Designing a minibinder against human grifin

This site on human grifin, a galectin-related protein of the eye lens, poses a mixed chemical problem. The edge of a β-strand needs backbone hydrogen-bond partners, while the surface around it interleaves aromatic side chains, which favor burial, with charged ones, which need water or a countercharge.

Target sequence: MAVQSKAFCAGGLAPGWKLLVQGHADSGEDRFETNFLLETGDIAFHIKPRFSSATVVGNAFQYGRWGPEQVSSIFPLAPGEPFEIEVSWDAEHFHVYAPEHKVLQFPCRQRPLGATTRVRVLSDHCLAQVELAKRGLSWGDRGY

Starting binder sequence: MLSDEEQLKLVEKIYEEHKEEILKNKNKPIPLRVPPDGKKIKAEVKAEDDEYKVRLPLDDNIDAYIYIDKDGNIEAISLNEKQ

Computed backbone of the complex, before any changes:
Amino acid sequence: MAVQSKAFCAGGLAPGWKLLVQGHADSGEDRFETNFLLETGDIAFHIKPRFSSATVVGNAFQYGRWGPEQVSSIFPLAPGEPFEIEVSWDAEHFHVYAPEHKVLQFPCRQRPLGATTRVRVLSDHCLAQVELAKRGLSWGDRGY
Amino acid sequence: MLSDEEQLKLVEKIYEEHKEEILKNKNKPIPLRVPPDGKKIKAEVKAEDDEYKVRLPLDDNIDAYIYIDKDGNIEAISLNEKQ
């Protein structure tokens, strides 16, 4: 996997922002993941699809270890098909959406939300688009 | 190959060197020069409610995006691999 997008949020994550990831999985062996990180390298929110079980997995990495996984059976990806994932956040949760689906709601394990200052999107293939967006300031429409 | 910190500093430097032009010329392409060799790029600026989003096509492989608040301060920077 290679880094496809890196973001640096000067005051950390705040409500009203979202991350849009659009891509195409060529096979059930393709990997991608999104990480929301602190400058320490801790991961406030890690999210990835697991094709082998058709699940979406959320977790956090704190104190030198992974916490318990949160697993969703809502799996909006298929090999050979385009996908779209939107991640948004507030003070209490990360929210993961796909078209017509709420995929995952992950309770924030790392407080405060503003201590999370970095976003990384990794994949085996180039993604069609990765966009960090604030309401009303988006370069990408659907289909960008 | 620039590290994350070097890429971040480069983007910040471009903004600081062109800040007045960026904030003055809303929604217009702006010719800029990228340090240190002065490579020419066309920045794209979008403004709404006194907040700004600037796209910097740093090279054929990388776009940088700068999100700027109403006070002219950087809120976020993203570095994206092109398609």

Every structure and outcome described here comes from prediction, and none has been measured.

The 83-residue starting binder pairs its fifth strand with the target backbone at Gln4, Lys6, Phe8 and Ala10. Its first helix covers target Lys6 and Phe8, and side chains from its second to fourth strands gather around Trp139 in a target loop. Each variant is built on and compared with the reference, the best design so far.

1. K46T shortens a lysine in the binder's second strand that lies against target Trp139 and hydrogen-bonds to the backbone of target Ser138. The modelled interface is essentially unchanged, and the starting design remains the reference. Thr46 keeps the tryptophan contact but loses the hydrogen bond. Binder Glu48 now reaches both target residues, which may compensate.

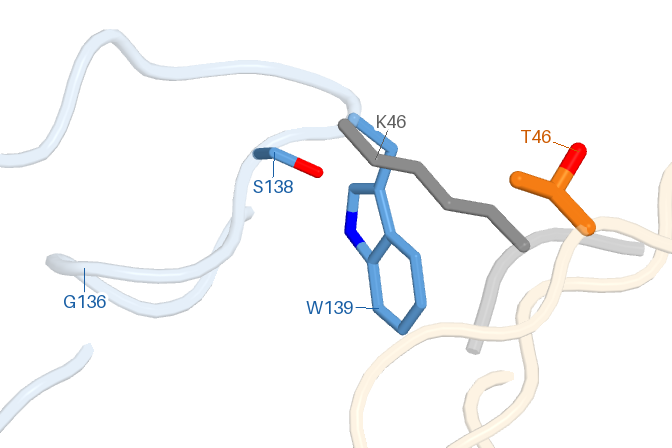
K46T beside target Gly136, Ser138 and Trp139, with the old side chain gray, the new one orange and target residues blue. Each close-up shows one of several predicted models, with close polar atoms joined by dashes; the discussion ignores those that don't recur across predictions.

2. E44R reverses the charge of another second-strand residue, a glutamate resting against target Trp139. The predicted effect is slightly positive, and this variant becomes the reference. Arg44 contacts target Tyr144 instead. Arginine's flat, cationic end generally suits aromatic neighbors better than a carboxylate does, a plausible source of the small gain.

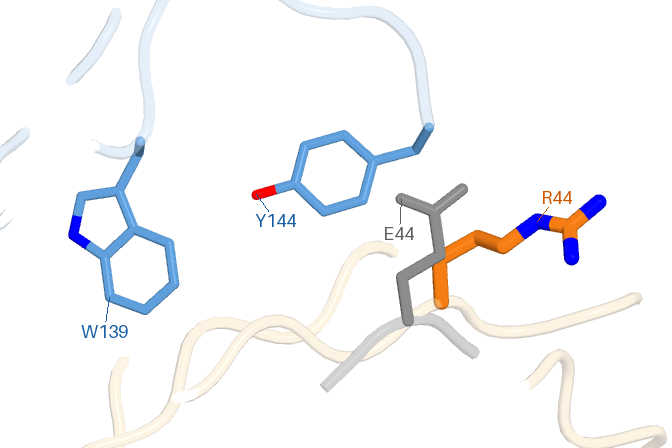
E44R with target Trp139 and Tyr144.

3. E51I puts a branched hydrocarbon in place of a third-strand glutamate that forms a salt bridge with target Lys134. The predicted effect is neutral, so Glu51 stays. Ile51 touches target Trp17 and Lys134, but the binder shifts, and its Lys46 and Lys53 lose contact with target Trp139. New nonpolar contact may offset the losses, although the movement makes a local explanation uncertain.

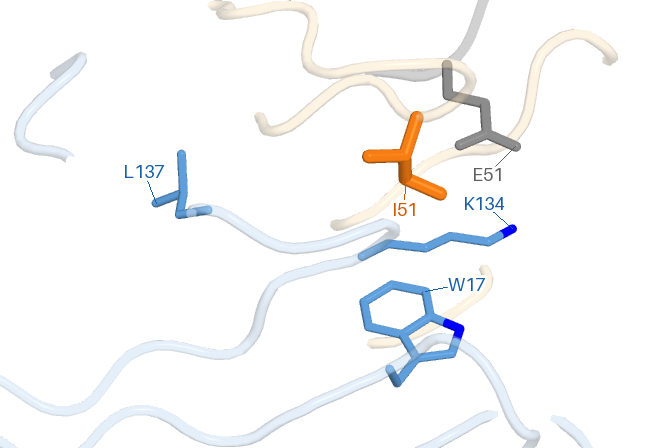
E51I with target Trp17, Lys134 and Leu137.

4. Y67F and L79I come together. Binder Tyr67, in the fourth strand, contacts target Trp17 and Leu132 and hydrogen-bonds to the latter's backbone; binder Leu79, in the fifth, pairs with the backbone of target Lys6. The modelled interface improves, and both mutations are carried forward. Phe67 gives up the hydrogen bond but extends its contacts to target Ala133 and Leu137. Ile79 keeps the backbone pairing and also leans against Lys6. Broader ring contact could help, as could isoleucine's preference for strands, but this variant cannot separate the two.

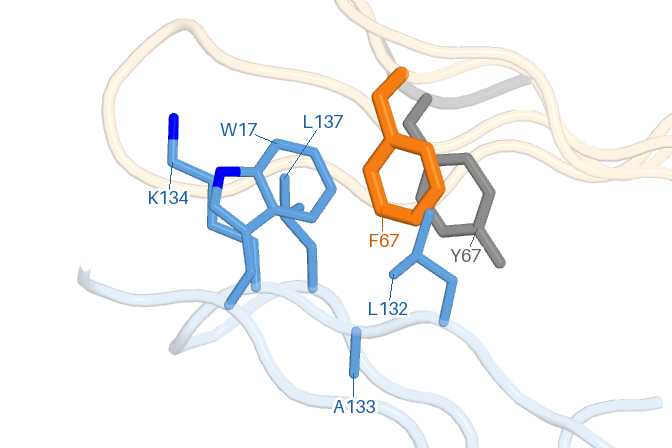
Y67F among target Trp17, Leu132, Ala133, Lys134 and Leu137.

5. E75D and S78L both alter the pairing strand. Binder Glu75 makes a backbone hydrogen bond with target Ala10, touches Trp17 and forms a salt bridge with Lys134, while binder Ser78 sits against target Ala7 and Leu132. The modelled interface holds level, and neither mutation is kept. Asp75 preserves the glutamate's interactions, and Leu78 reaches target Val130 and Glu131. Either both changes matter little or their effects cancel.

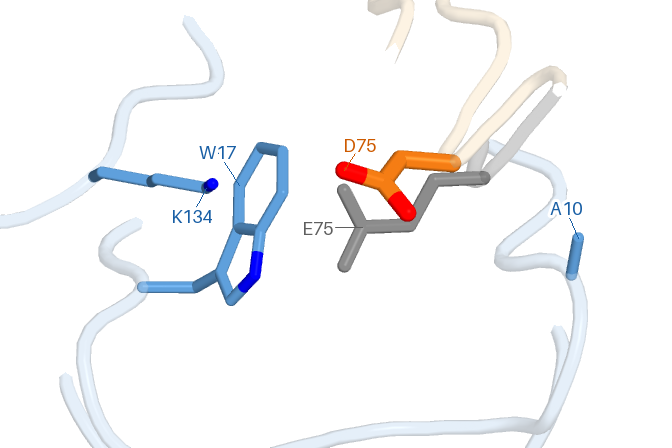
E75D with target Ala10, Trp17 and Lys134.

6. K53A truncates a third-strand lysine that forms a salt bridge with target Glu131, hydrogen-bonds to the Leu132 backbone and lies along Leu137 and Trp139. The modelled interface deteriorates, so the reference keeps Lys53. Ala53 retains only the tryptophan contact, and binder Phe67 loses touch with target Ala133. A methyl group probably leaves this space underfilled, though the polar contacts disappear in the same step and could also contribute.

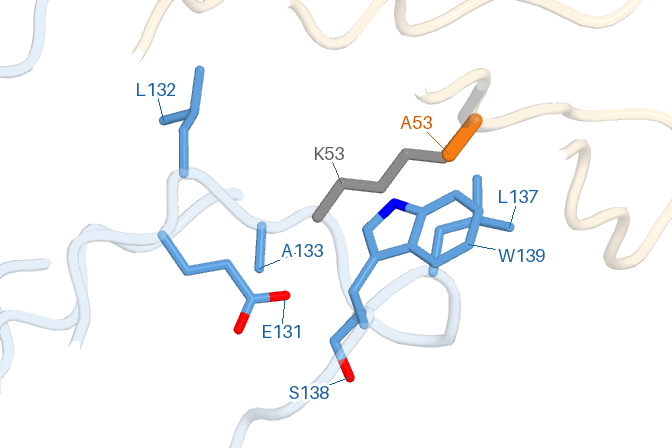
K53A with target Glu131, Leu132, Leu137 and Trp139.

7. E48S removes the charge from a second-strand residue that touches target Gly136 and Leu137. There is no appreciable predicted effect, and the reference stands. Ser48 reaches the same loop residues, suggesting that this contact needs neither the length nor the charge of glutamate.

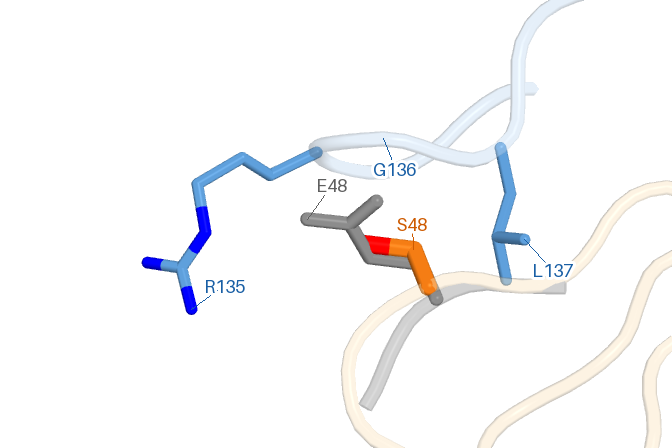
E48S beside target Arg135, Gly136 and Leu137.

8. E81I changes the end of the pairing strand, where the glutamate shares a backbone hydrogen bond with target Gln4. The modelled interface is much as before, and the mutation is set aside. Ile81 makes the same bond, as expected for an interaction that does not use the side chain.

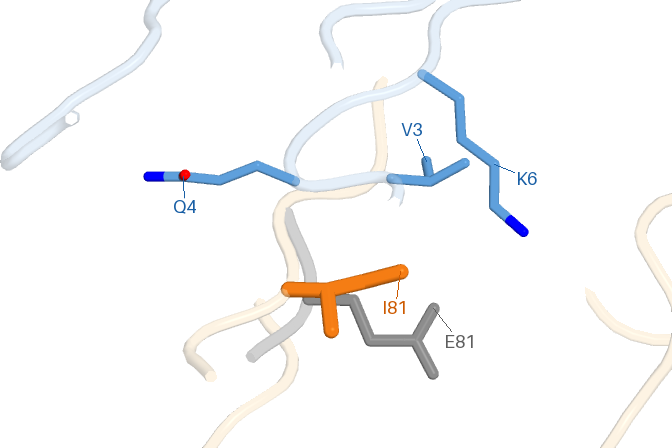
E81I with target Val3, Gln4 and Lys6.

9. L8K is combined with E75D. Binder Leu8, in the first helix, rests on target Phe8, and binder Glu75 engages target Ala10, Trp17 and Lys134. Together they have a neutral predicted effect, leaving the reference in place. Asp75 again keeps those partners, and Lys8 still meets the phenylalanine, presumably through its hydrocarbon stem. Binder Glu5 gains a salt bridge with target Arg118 but also approaches target Glu39, so attraction and repulsion may balance.

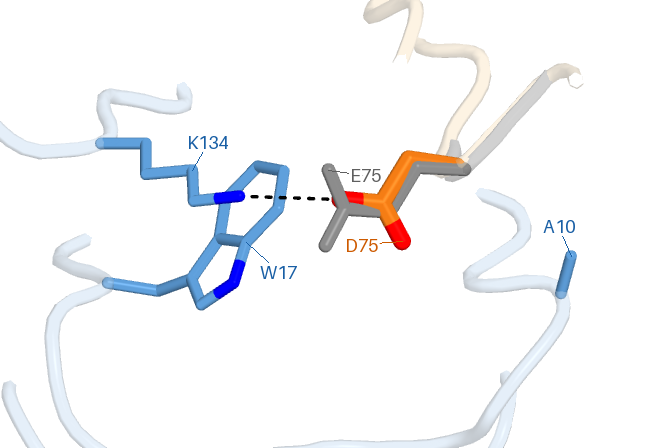
E75D, here made alongside L8K, with target Ala10, Trp17 and Lys134.

10. E81H places an imidazole at the binder position whose backbone pairs with target Gln4. The modelled interface neither improves nor deteriorates, and Glu81 remains. His81 keeps the pairing and adds some contact with Gln4. With glutamate, isoleucine and histidine faring alike, the backbone seems to do the work here.

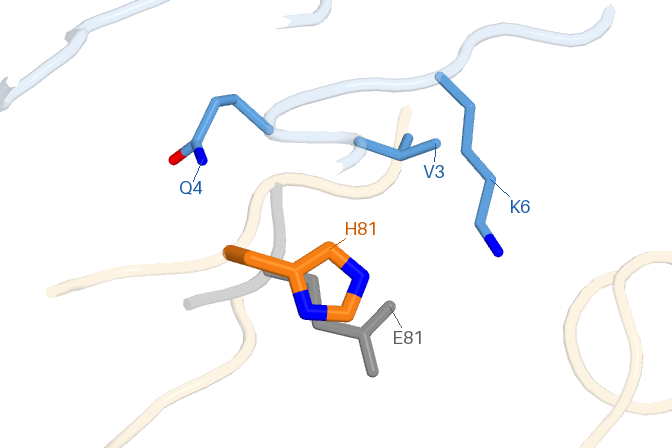
E81H with target Val3, Gln4 and Lys6.

11. E48S returns, now with S78D. Binder Glu48 borders target Gly136 and Leu137, and binder Ser78 touches target Ala7 and Leu132. The predicted effect is negligible, and neither is adopted. Both new residues keep those contacts, and Asp78 adds a hydrogen bond to target Ser5. That bond may only repay the cost of drawing a carboxylate partly out of water.

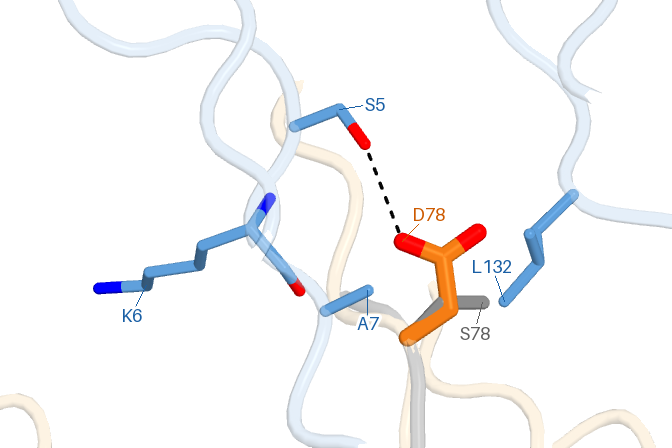
S78D with target Ser5, Lys6, Ala7 and Leu132.

12. L8K and S78L are paired, replacing the helix leucine on target Phe8 and the strand serine beside target Ala7 and Leu132. The modelled interface improves slightly, making this the reference. Lys8 stays on Phe8, and Leu78 reaches target Val130 and Glu131. Binder Glu5 gains a salt bridge with target Arg118, and binder Ile77 closes against Phe8, while binder Lys53 loses its polar bonds to target Glu131 and Leu132. Added nonpolar contact may outweigh that loss. Each mutation is neutral in its earlier pairing with E75D, however, so neither can take the credit alone.

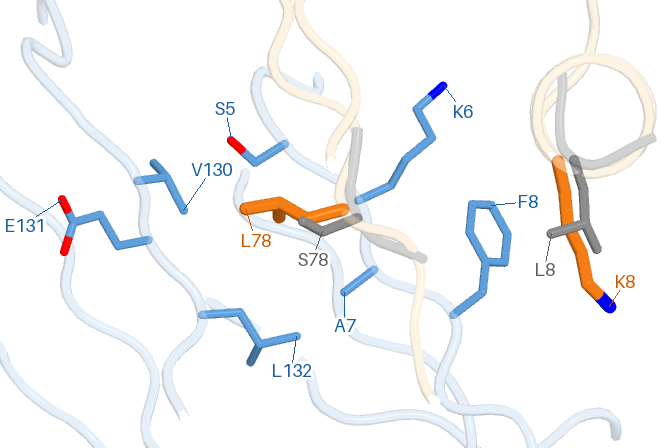
S78L and L8K with target residues including Ala7, Phe8, Val130, Glu131 and Leu132.

13. K53L replaces a lysine that, in the current reference, contacts only target Trp139. A slightly positive predicted effect brings the mutation into the reference. Leu53 fits against target Leu137, Ser138 and Trp139, and binder Arg44 moves from target Tyr144 to Trp139. Taken with the alanine result, this suggests that the position needs hydrocarbon bulk. With lysine's polar bonds already gone, removing its charge probably costs little.

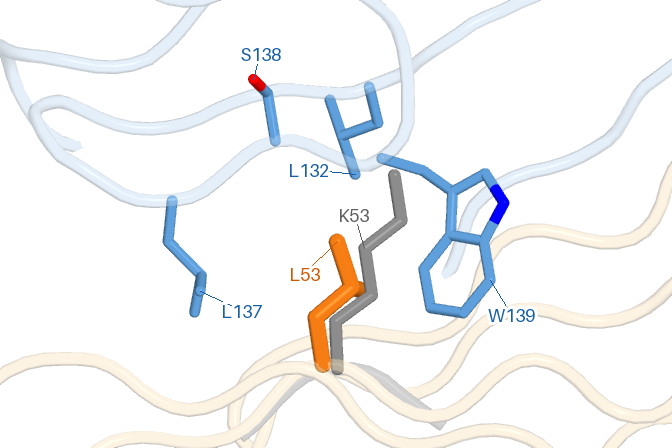
K53L with target Leu132, Leu137, Ser138 and Trp139.

14. F67Y restores the hydroxyl to the binder ring lying among target Trp17, Leu132, Ala133, Lys134 and Leu137. The modelled interface is about the same, and Phe67 stays. Tyr67 regains the hydrogen bond to the Leu132 backbone but touches only Trp17 and Leu132, apparently an even trade. This hints that L79I matters in the fourth variant, although the surrounding residues have since changed.

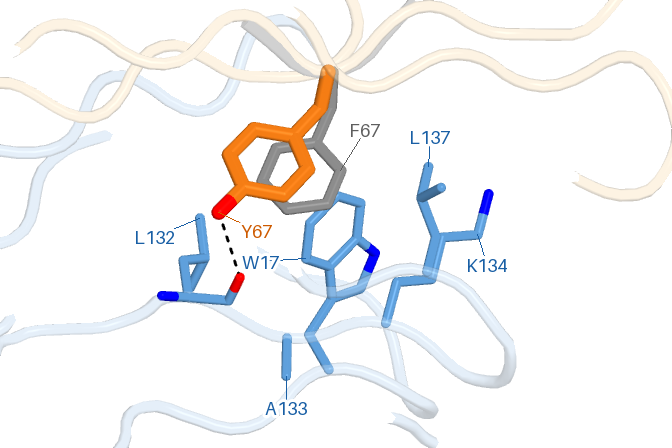
F67Y among target Trp17, Leu132, Ala133, Lys134 and Leu137.

The best design is the thirteenth variant, carrying L8K, E44R, K53L, Y67F, S78L and L79I. Its modelled interface is far better than that of the starting design, and is predicted with confidence.

Final binder sequence: MLSDEEQKKLVEKIYEEHKEEILKNKNKPIPLRVPPDGKKIKARVKAEDDEYLVRLPLDDNIDAYIFIDKDGNIEAILINEKQ

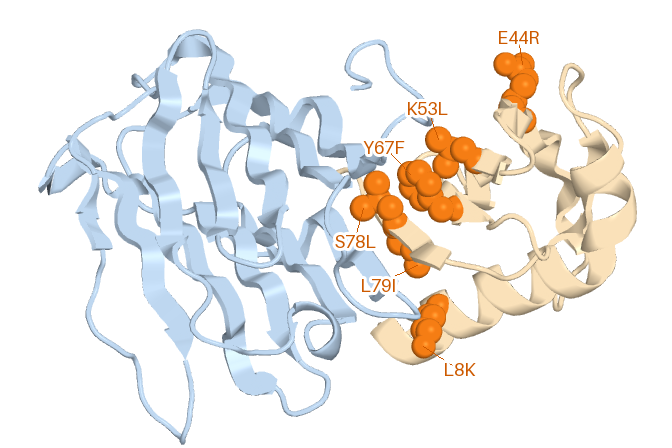
The final complex, with the target pale blue, the binder pale orange and side chains that differ from the start shown as orange spheres.

The predictions favor a binder whose residues 75 to 81 form a strand paired with the target backbone from Gln4 to Ala10. Along it, either acidic residue at position 75 reaches target Lys134, Asn80 hydrogen-bonds to target Ser5 and the Val130 backbone, and position 81 accepts varied side chains. Leucine at 78 and isoleucine at 79 belong to favorable pairs of mutations, though neither is tested alone. The binder helix adds acids at 4 and 5 facing target Lys6, Arg120 and Arg118, and a side chain at 8 with enough hydrocarbon to meet target Phe8.

Across the binder's sheet, the predictions favor an aromatic ring at 67, with or without a hydroxyl, against target Trp17 and Leu132. They also favor surrounding target Trp139 with long or aromatic side chains, including Arg44, Arg55, Tyr65 and a leucine-sized nonpolar residue at 53. The clearest thing to avoid is cutting position 53 down to alanine, while the substitutions tried at 46, 48, 51 and 81 offer no predicted advantage.